# Designing a minibinder against CheW

The target is the purine-binding chemotaxis protein CheW from Gammaproteobacteria.

Target sequence: MSIAKSDDNRESELISQPQSWQWISFRIADTRYCHPIRDIEEIFHYTEPTPVPGAAPGILGILNIRGSIATIYSGRALFNLSPAEASEHWRIITLSLDDNLIGVNVDSVEEIIHFDPEQVEHNHEVSNKESLVKGTIYVKEKLYSVLDFNRLIEDL

Starting binder sequence: GITLEYNPEPGEMFAVPLPGGKISIRYRPPGEDEYKSVTFDEAEFRGFSETELQIIIAKRLDVEADDITVTLN

The two are predicted to dock like this:
Amino acid sequence: MSIAKSDDNRESELISQPQSWQWISFRIADTRYCHPIRDIEEIFHYTEPTPVPGAAPGILGILNIRGSIATIYSGRALFNLSPAEASEHWRIITLSLDDNLIGVNVDSVEEIIHFDPEQVEHNHEVSNKESLVKGTIYVKEKLYSVLDFNRLIEDL
Amino acid sequence: GITLEYNPEPGEMFAVPLPGGKISIRYRPPGEDEYKSVTFDEAEFRGFSETELQIIIAKRLDVEADDITVTLN
Repeated sequence: MSIAKSDDNRESELISQPQSWQWISFRIADTRYCHPIRDIEEIFHYTEPTPVPGAAPGILGILNIRGSIATIYSGRALFNLSPAEASEHWRIITLSLDDNLIGVNVDSVEEIIHFDPEQVEHNHEVSNKESLVKGTIYVKEKLYSVLDFNRLIEDL
Repeated sequence: GITLEYNPEPGEMFAVPLPGGKISIRYRPPGEDEYKSVTFDEAEFRGFSETELQIIIAKRLDVEADDITVTLN
């Protein structure tokens, strides 16, 4: 008798997939978003960033993370959503994008989801050039907005 | 507590409690001969979900998130 440990069903679920198919999902207000997990550095409990005088709208400030300075964006401000009070579920997700360390405040981190990036539905034309949203996808009957945060560092 | 597994080879990753509220995680990635060890403060895990810890720990260990499973006890 082969005793696959209590994870026999996990072996079938753990069929290896390309890393490009792994996505971190999170909520900002009532909307689900996702971003390639490859770019994620860390997930922190929310702590108030140090304000930077003259910073562009949407920038909350900076944090020193393990000796590196990260610019922290408000996820709600980036998507023109109403401010909310902080909750115990608030997080800062940090990303390394072309050697730039940024953070984004989100309302909560959700699941790791899996899909082929080519399955993303790109329904916008010109307006998407300025949008952080590349498209949408359904995964297990949940709708996600697929993000590209590289747009945040392109104007520098 | 947390329990860690390194997929697909359970038992190649385990946690060792250390004095001062620290945890040493020892693991050997597939295709490598040496075990690696990374030390965490237990407080670093407080308040995160299993999924969040999966991401956090995988990054610190330089492994893919899909390669580990975290269970809170």

All structures and outcomes here are computed predictions, untested by experiment.

## The binder's outskirts

What do G1N and K22T do to the starting binder?

Predicted affinity is about the same. Binder position 1 lies in a loop and position 22 in the third strand, and neither keeps a steady hold on the target before or after. The binder shifts its placement, for reasons these contacts do not reveal. The starting design remains the baseline, the best design so far, on which each new variant is built.

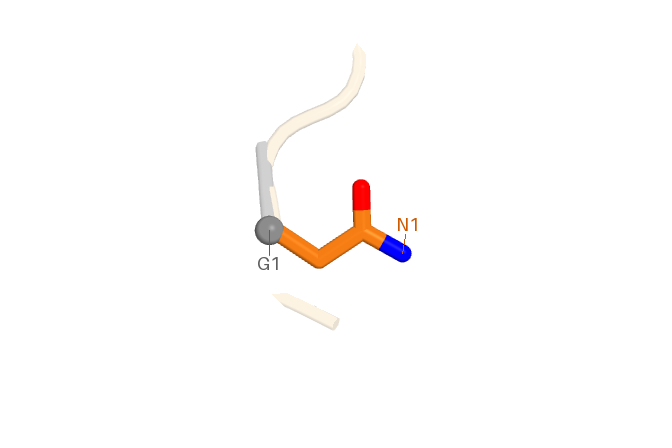
G1N, with the old binder laid onto the new pose, the old side chain in gray and the new in orange; target residues, blue in other close-ups, are too distant to appear. These views use one predicted model apiece and draw its polar contacts as dashes; the description keeps to bonds found in a majority of the models.

How does a variant with the loop edits N7R and E44D compare?

It scores above the baseline, and both edits are carried forward. Binder N7 only grazes target L14, and R7 has no lasting partner. Binder position 44 has none as either glutamate or aspartate. The contacts leave this gain unexplained.

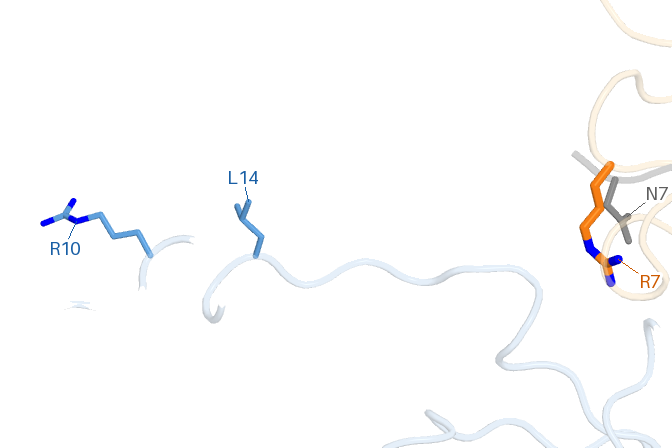
N7R, shown with target R10 and L14.

## The interface loops and their surroundings

What happens with G47D and D66K, in the loops on either side of the binder's helix?

The predicted effect is negative, so the baseline stands. Binder position 47 hydrogen bonds to target R91 through a backbone interaction, which survives the edit. Binder D66 rests against target Q22 and H114 and hydrogen bonds to both, whereas K66 keeps only the Q22 contacts. Lysine cannot accept a hydrogen bond as aspartate does, and losing H114 is a plausible cost, though G47D may contribute.

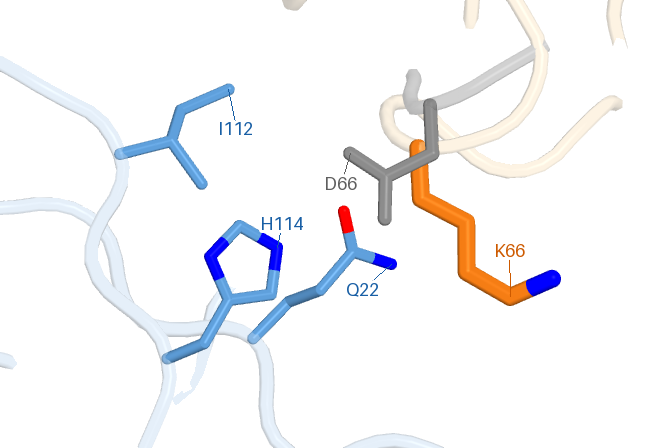
D66K beside target Q22, I112 and H114.

How does the binder fare with Q54R in its helix and A65P in the following loop?

This variant scores below the baseline and is dropped. Binder Q54 lies against target I112, which R54 hardly reaches. P65, like the alanine before it, only brushes target Q22, I37 and I112. Looser packing at I112 or proline's restriction of the loop could be responsible, despite new contacts from binder E52 to target I43 and binder E64 to target Q19.

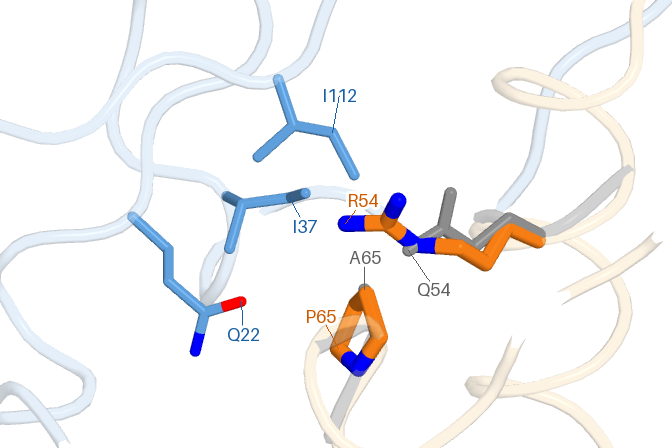
A65P and Q54R with target Q22, I37 and I112.

What follows from the neighboring loop edits E64N and A65V?

Predicted affinity is higher, and this variant becomes the baseline. Where binder A65 barely meets the target, V65 settles against target Q22 and I37. Binder N64 keeps the hydrogen bond to target Q22 while giving up glutamate's contact with target Q19. Nearby, binder D66 trades its backbone hydrogen bond with Q22 for a side-chain one, and binder I55 leaves I37. Valine's compact, branched side chain probably fills space that alanine leaves open, but the two edits cannot be credited separately.

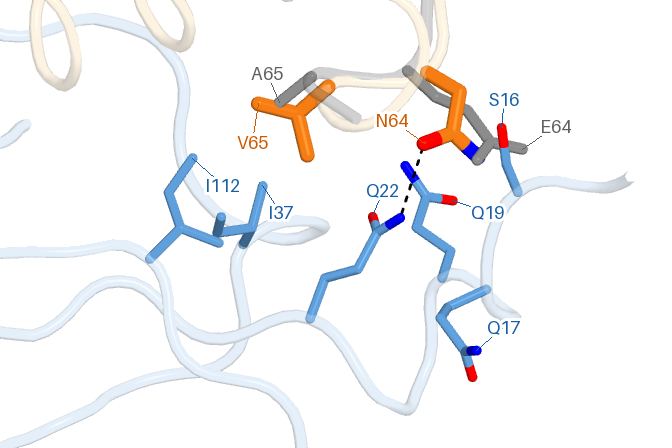
E64N and A65V among target residues including Q19, Q22, I37 and I112.

Where do the loop edits R46A and D62N leave the design?

The variant scores level with the baseline, which is retained. Binder position 46 makes a backbone hydrogen bond to target H45 as either arginine or alanine, suggesting that the long, charged side chain is dispensable. Binder position 62 has no steady contact in either form.

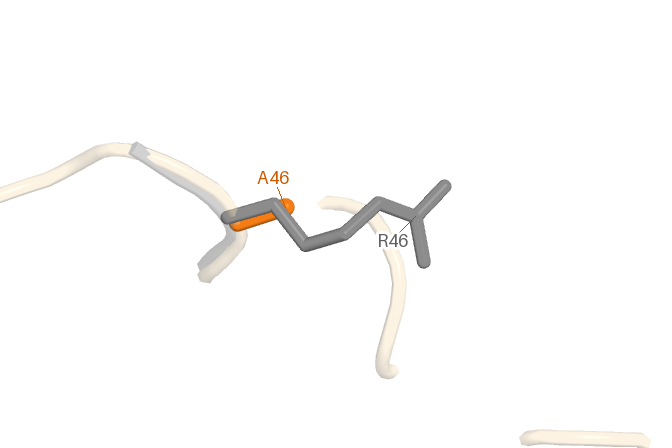
R46A, with no target residue near enough to be drawn.

What is the effect of M13I in the binder's second strand, together with Y35F in a loop?

The predicted effect is negative, and neither edit is kept. Binder M13 has no stable partner, but I13 meets I3, A4 and K5 at the target's N-terminus, and the binder moves. Binder position 35 stays out of steady contact. The cause of the loss is unclear, but added contacts evidently need not improve a design.

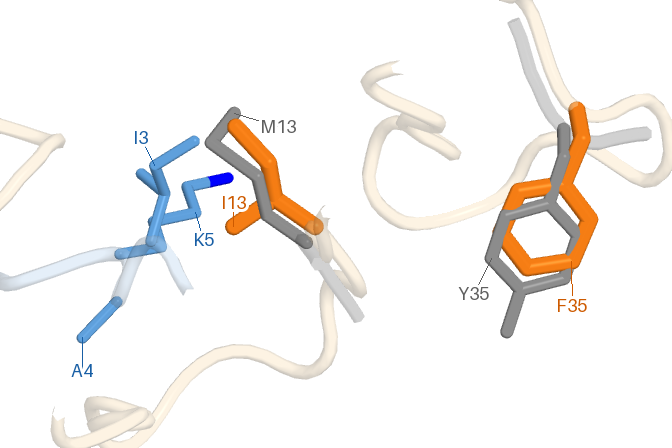
M13I and Y35F with target I3, A4 and K5, the old binder laid onto the new pose.

## The helix and the loops that flank it

What if the binder takes F48D in the loop before the helix and K59L within the helix?

Predicted affinity is far lower, and the baseline stays. Binder F48 spreads its ring across target I43, F44, H45 and R91. D48 replaces that packing with a hydrogen bond to H45 and a salt bridge to R91. In the baseline, binder K59 lies along target I37 and I40 and hydrogen bonds to their backbone, while L59, with no side-chain donor, merely touches I40. The links from binder G47 to target R91 and binder I56 to target I43 also disappear. The new polar contacts seem a poor exchange for these losses.

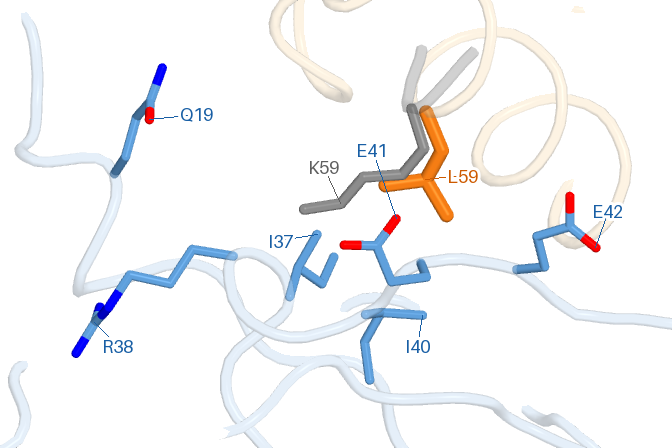
K59L with target residues including I37, I40 and E41.

How does R46A perform when paired with another loop edit, D33P?

The predicted effect is neutral, leaving the baseline as it is. Binder position 33 has no steady target contact before or after, and A46 again preserves the backbone hydrogen bond to target H45. This supports the inference that position 46 contributes through its main chain.

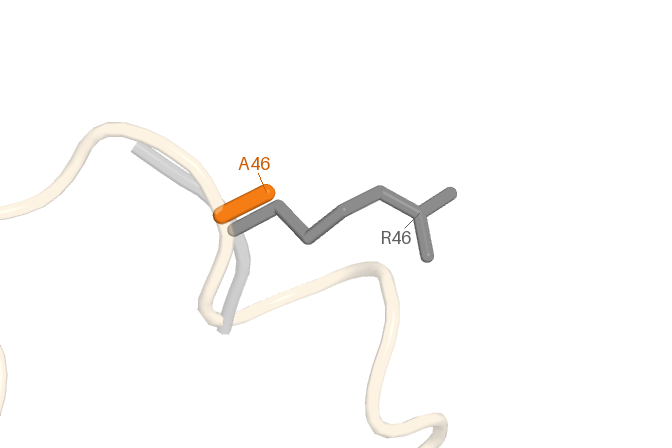
R46A, without any target residue close enough to show.

What comes of combining F48N and V65W, one in each flanking loop?

The variant scores far below the baseline and is discarded. It cannot be placed on the target with confidence, so its new contacts are unknown. Asparagine presumably cannot replace the binder's F48 ring against target I43, F44, H45 and R91, and tryptophan may be too bulky for valine's place by target Q22 and I37.

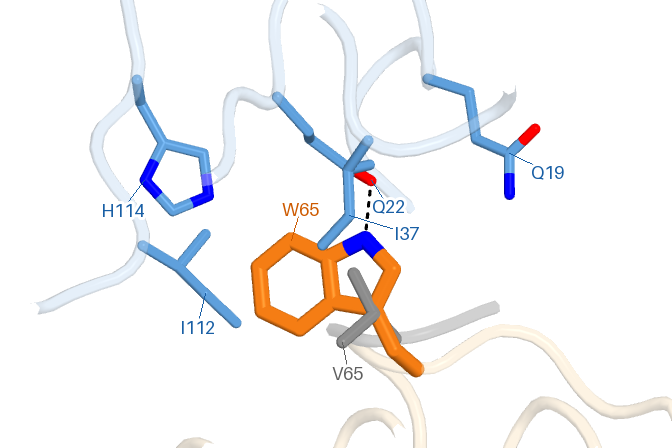
V65W with target Q19, Q22, I37, I112 and H114.

How do the helix edits E52K and I56V affect the design?

Their predicted effect is strongly negative, so neither is adopted, and no reliable bound arrangement emerges. In the baseline, binder E52 forms a salt bridge with target R91 and leans on target V109, while binder I56 meets target I43. Lysine would put a positive charge beside R91, and valine would shorten the reach toward I43. Either could contribute.

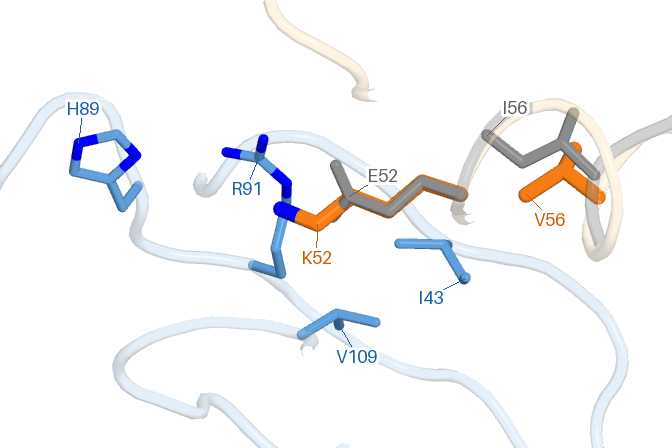
E52K and I56V laid onto the earlier design's pose, with target I43, H89, R91 and V109.

What results from the loop edits F48M and D66E?

Predicted affinity is essentially unchanged, and the baseline is kept. Binder M48 still covers target F44, H45 and R91, though it misses target I43. Binder E66 stays against target Q22 and H114 but hydrogen bonds only to H114, and binder I55 regains target I37. Each edit preserves its position's character, large and nonpolar at 48 and acidic at 66, which may be why the pair is tolerated.

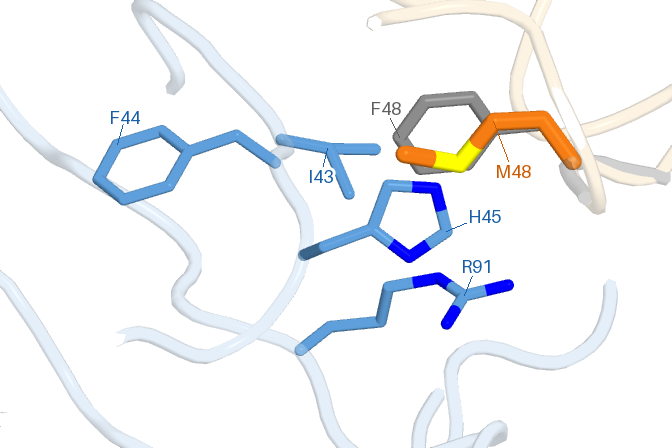
F48M beside target I43, F44, H45 and R91.

What happens when Q54F and K59F put aromatic rings on the helix?

This variant scores far below the baseline and is set aside. Binder F54 loses glutamine's contact with target I112. Binder F59 lies against target I37, I40 and E41, but cannot make lysine's hydrogen bonds to the backbone. The binder also shifts, with its T51 leaving target I112 and its D66 no longer resting on target Q22. Extra nonpolar bulk apparently does not compensate for the original fit.

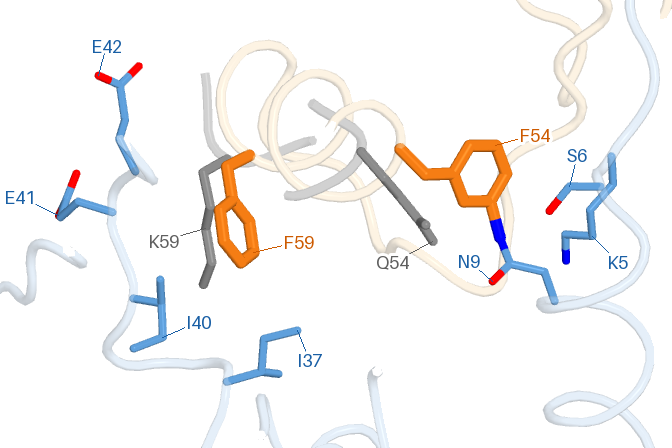
K59F and Q54F with target residues including I37, I40, E41 and E42.

How does the helix respond to the shorter side chains of E52D and I56T?

Predicted affinity is lower, so the baseline holds. Binder D52 keeps the salt bridge to target R91 but loses target V109, and binder T56 only skims target I43. With the charge pairing intact, the likely cost is reduced packing against these nonpolar residues.

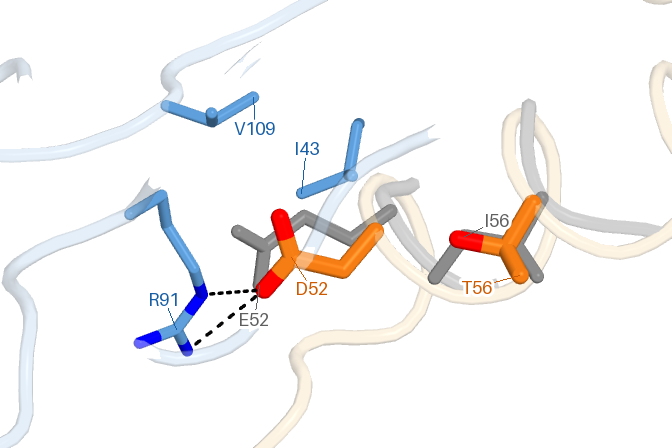
E52D and I56T facing target I43, R91 and V109.

And if E52D is paired with the loop edit F48T?

The predicted effect is negative and large, and the variant is dropped. This time binder D52 retains both the salt bridge to target R91 and the contact with target V109. Binder T48, however, keeps only a glancing touch on target H45 from phenylalanine's broad footprint. That points to position 48 as the main loss, although F48T is not tested alone.

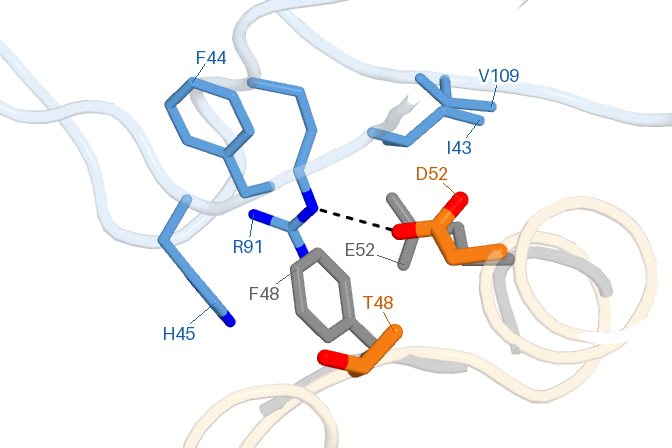
F48T and E52D with target I43, F44, H45, R91 and V109.

What do N64Y and D66N do in the loop after the helix?

Together they score below the baseline and are not kept. Binder Y64 rests on target Q19 in place of asparagine's hydrogen bond to target Q22. Binder N66 still touches Q22 and hydrogen bonds to target H114, but loses the hydrogen bond to Q22 and the packing against H114. The loop's weakened polar hold on Q22 is a reasonable explanation.

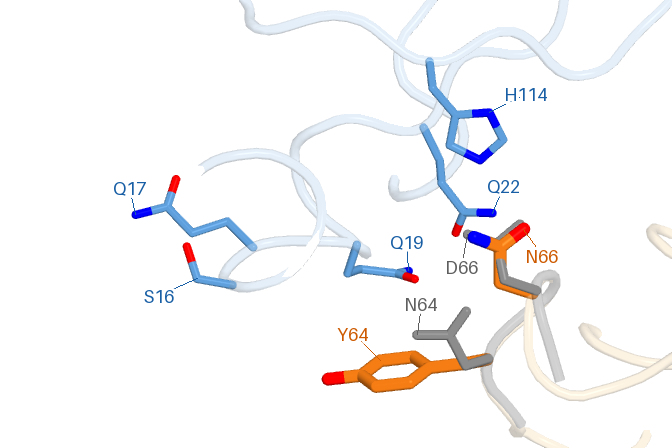
D66N and N64Y among target residues including Q19, Q22 and H114.

Where does a variant with the loop edits G47M and V65Y stand?

Its predicted affinity is much lower, leaving the baseline in place. Binder M47 keeps the backbone hydrogen bond to target R91 and adds contact with target H45, while binder Y65 holds target I37 but loses target Q22. Although some packing is gained elsewhere, the hydrogen bonds from binder R46 to target H45 and binder K59 to target I37 break, and binder T51 leaves target I112. The larger side chains may be pushing their neighbors out of position.

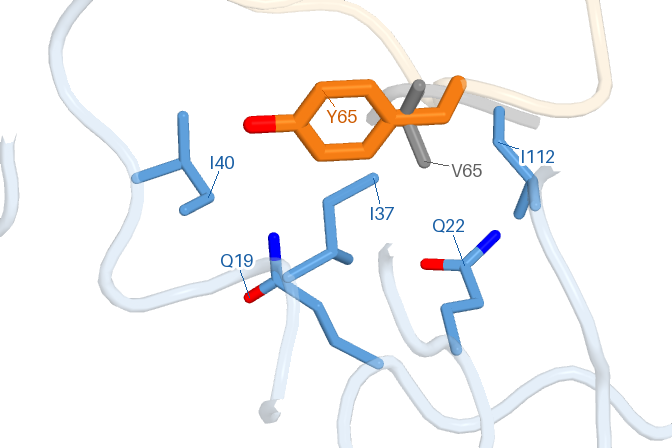
V65Y with target Q19, Q22, I37, I40 and I112.

What is predicted for the helix edits E52L and Q54E?

The variant scores far below the baseline and is rejected. With no trustworthy placement, only the old contacts offer clues. Leucine cannot form binder E52's salt bridge with target R91, and Q54E would set a charge against the target's nonpolar I112.

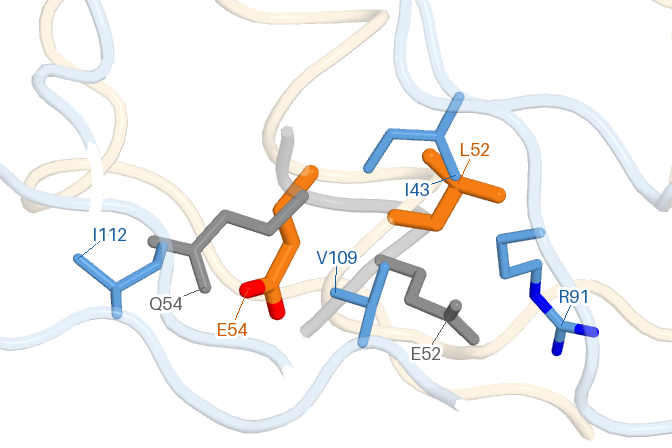
E52L and Q54E laid onto the earlier design's pose, with target I43, R91, V109 and I112.

How does E52D fare alongside a charge reversal in the helix, R60E?

The predicted effect is strongly negative, and the baseline is unchanged. Binder R60 sits near the like-charged target R66. E60 turns that into a salt bridge, but lands near another like charge, target E42. Binder D52 keeps target R91 and loses target V109, and the binder shifts. Exchanging one repulsion for another may add to the cost of shortening position 52.

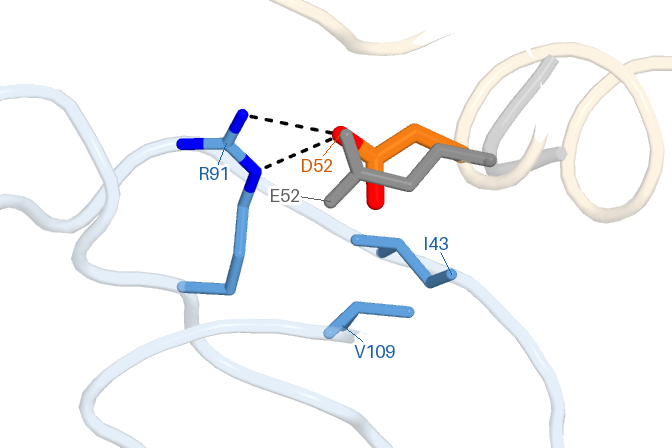
E52D beside target I43, R91 and V109.

## The interface as a whole

The best design carries N7R, E44D, E64N and A65V. It scores above the starting binder, and its interface is predicted with confidence.

Final binder sequence: GITLEYRPEPGEMFAVPLPGGKISIRYRPPGEDEYKSVTFDEADFRGFSETELQIIIAKRLDVNVDDITVTLN

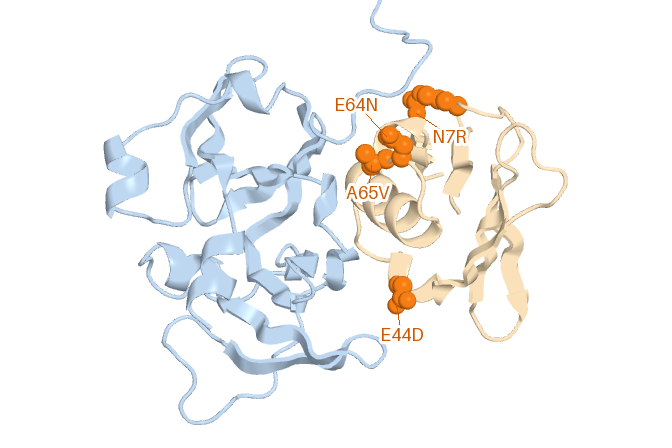
The final complex, with the target in pale blue, the binder in pale orange and side chains that differ from the start as orange spheres.

The predictions favor a binder that covers CheW's nonpolar strand residues and pins their edges with polar contacts. Because the edits come in pairs, preferences at single positions are inferences.

Before the helix, binder position 48 favors a large nonpolar side chain against target F44, H45 and R91: phenylalanine, with methionine tolerated. Binder positions 46 and 47 make backbone hydrogen bonds, with alanine acceptable at 46 and glycine the safest choice at 47.

In the helix, the predictions favor glutamate at 52, to pair with target R91 and reach target V109, and lysine at 59, to hydrogen bond to the backbone of target I37 and I40. Binder T51, Q54, I55 and I56 together cover target I24, I43 and I112, though T51 and I55 are never varied. After the helix, the favored arrangement is a hydrogen-bonding asparagine at 64, a compact valine at 65 and an acidic residue at 66, gathered around target Q22, I37 and H114.

The predictions disfavor variants with small polar residues at binder position 48, a shortened or non-acidic side chain at 52, smaller residues at 56, nonpolar replacements at 59, or large aromatics at 65. A new salt bridge or extra contact is no assurance of higher predicted affinity when existing packing and hydrogen bonds are lost along the way.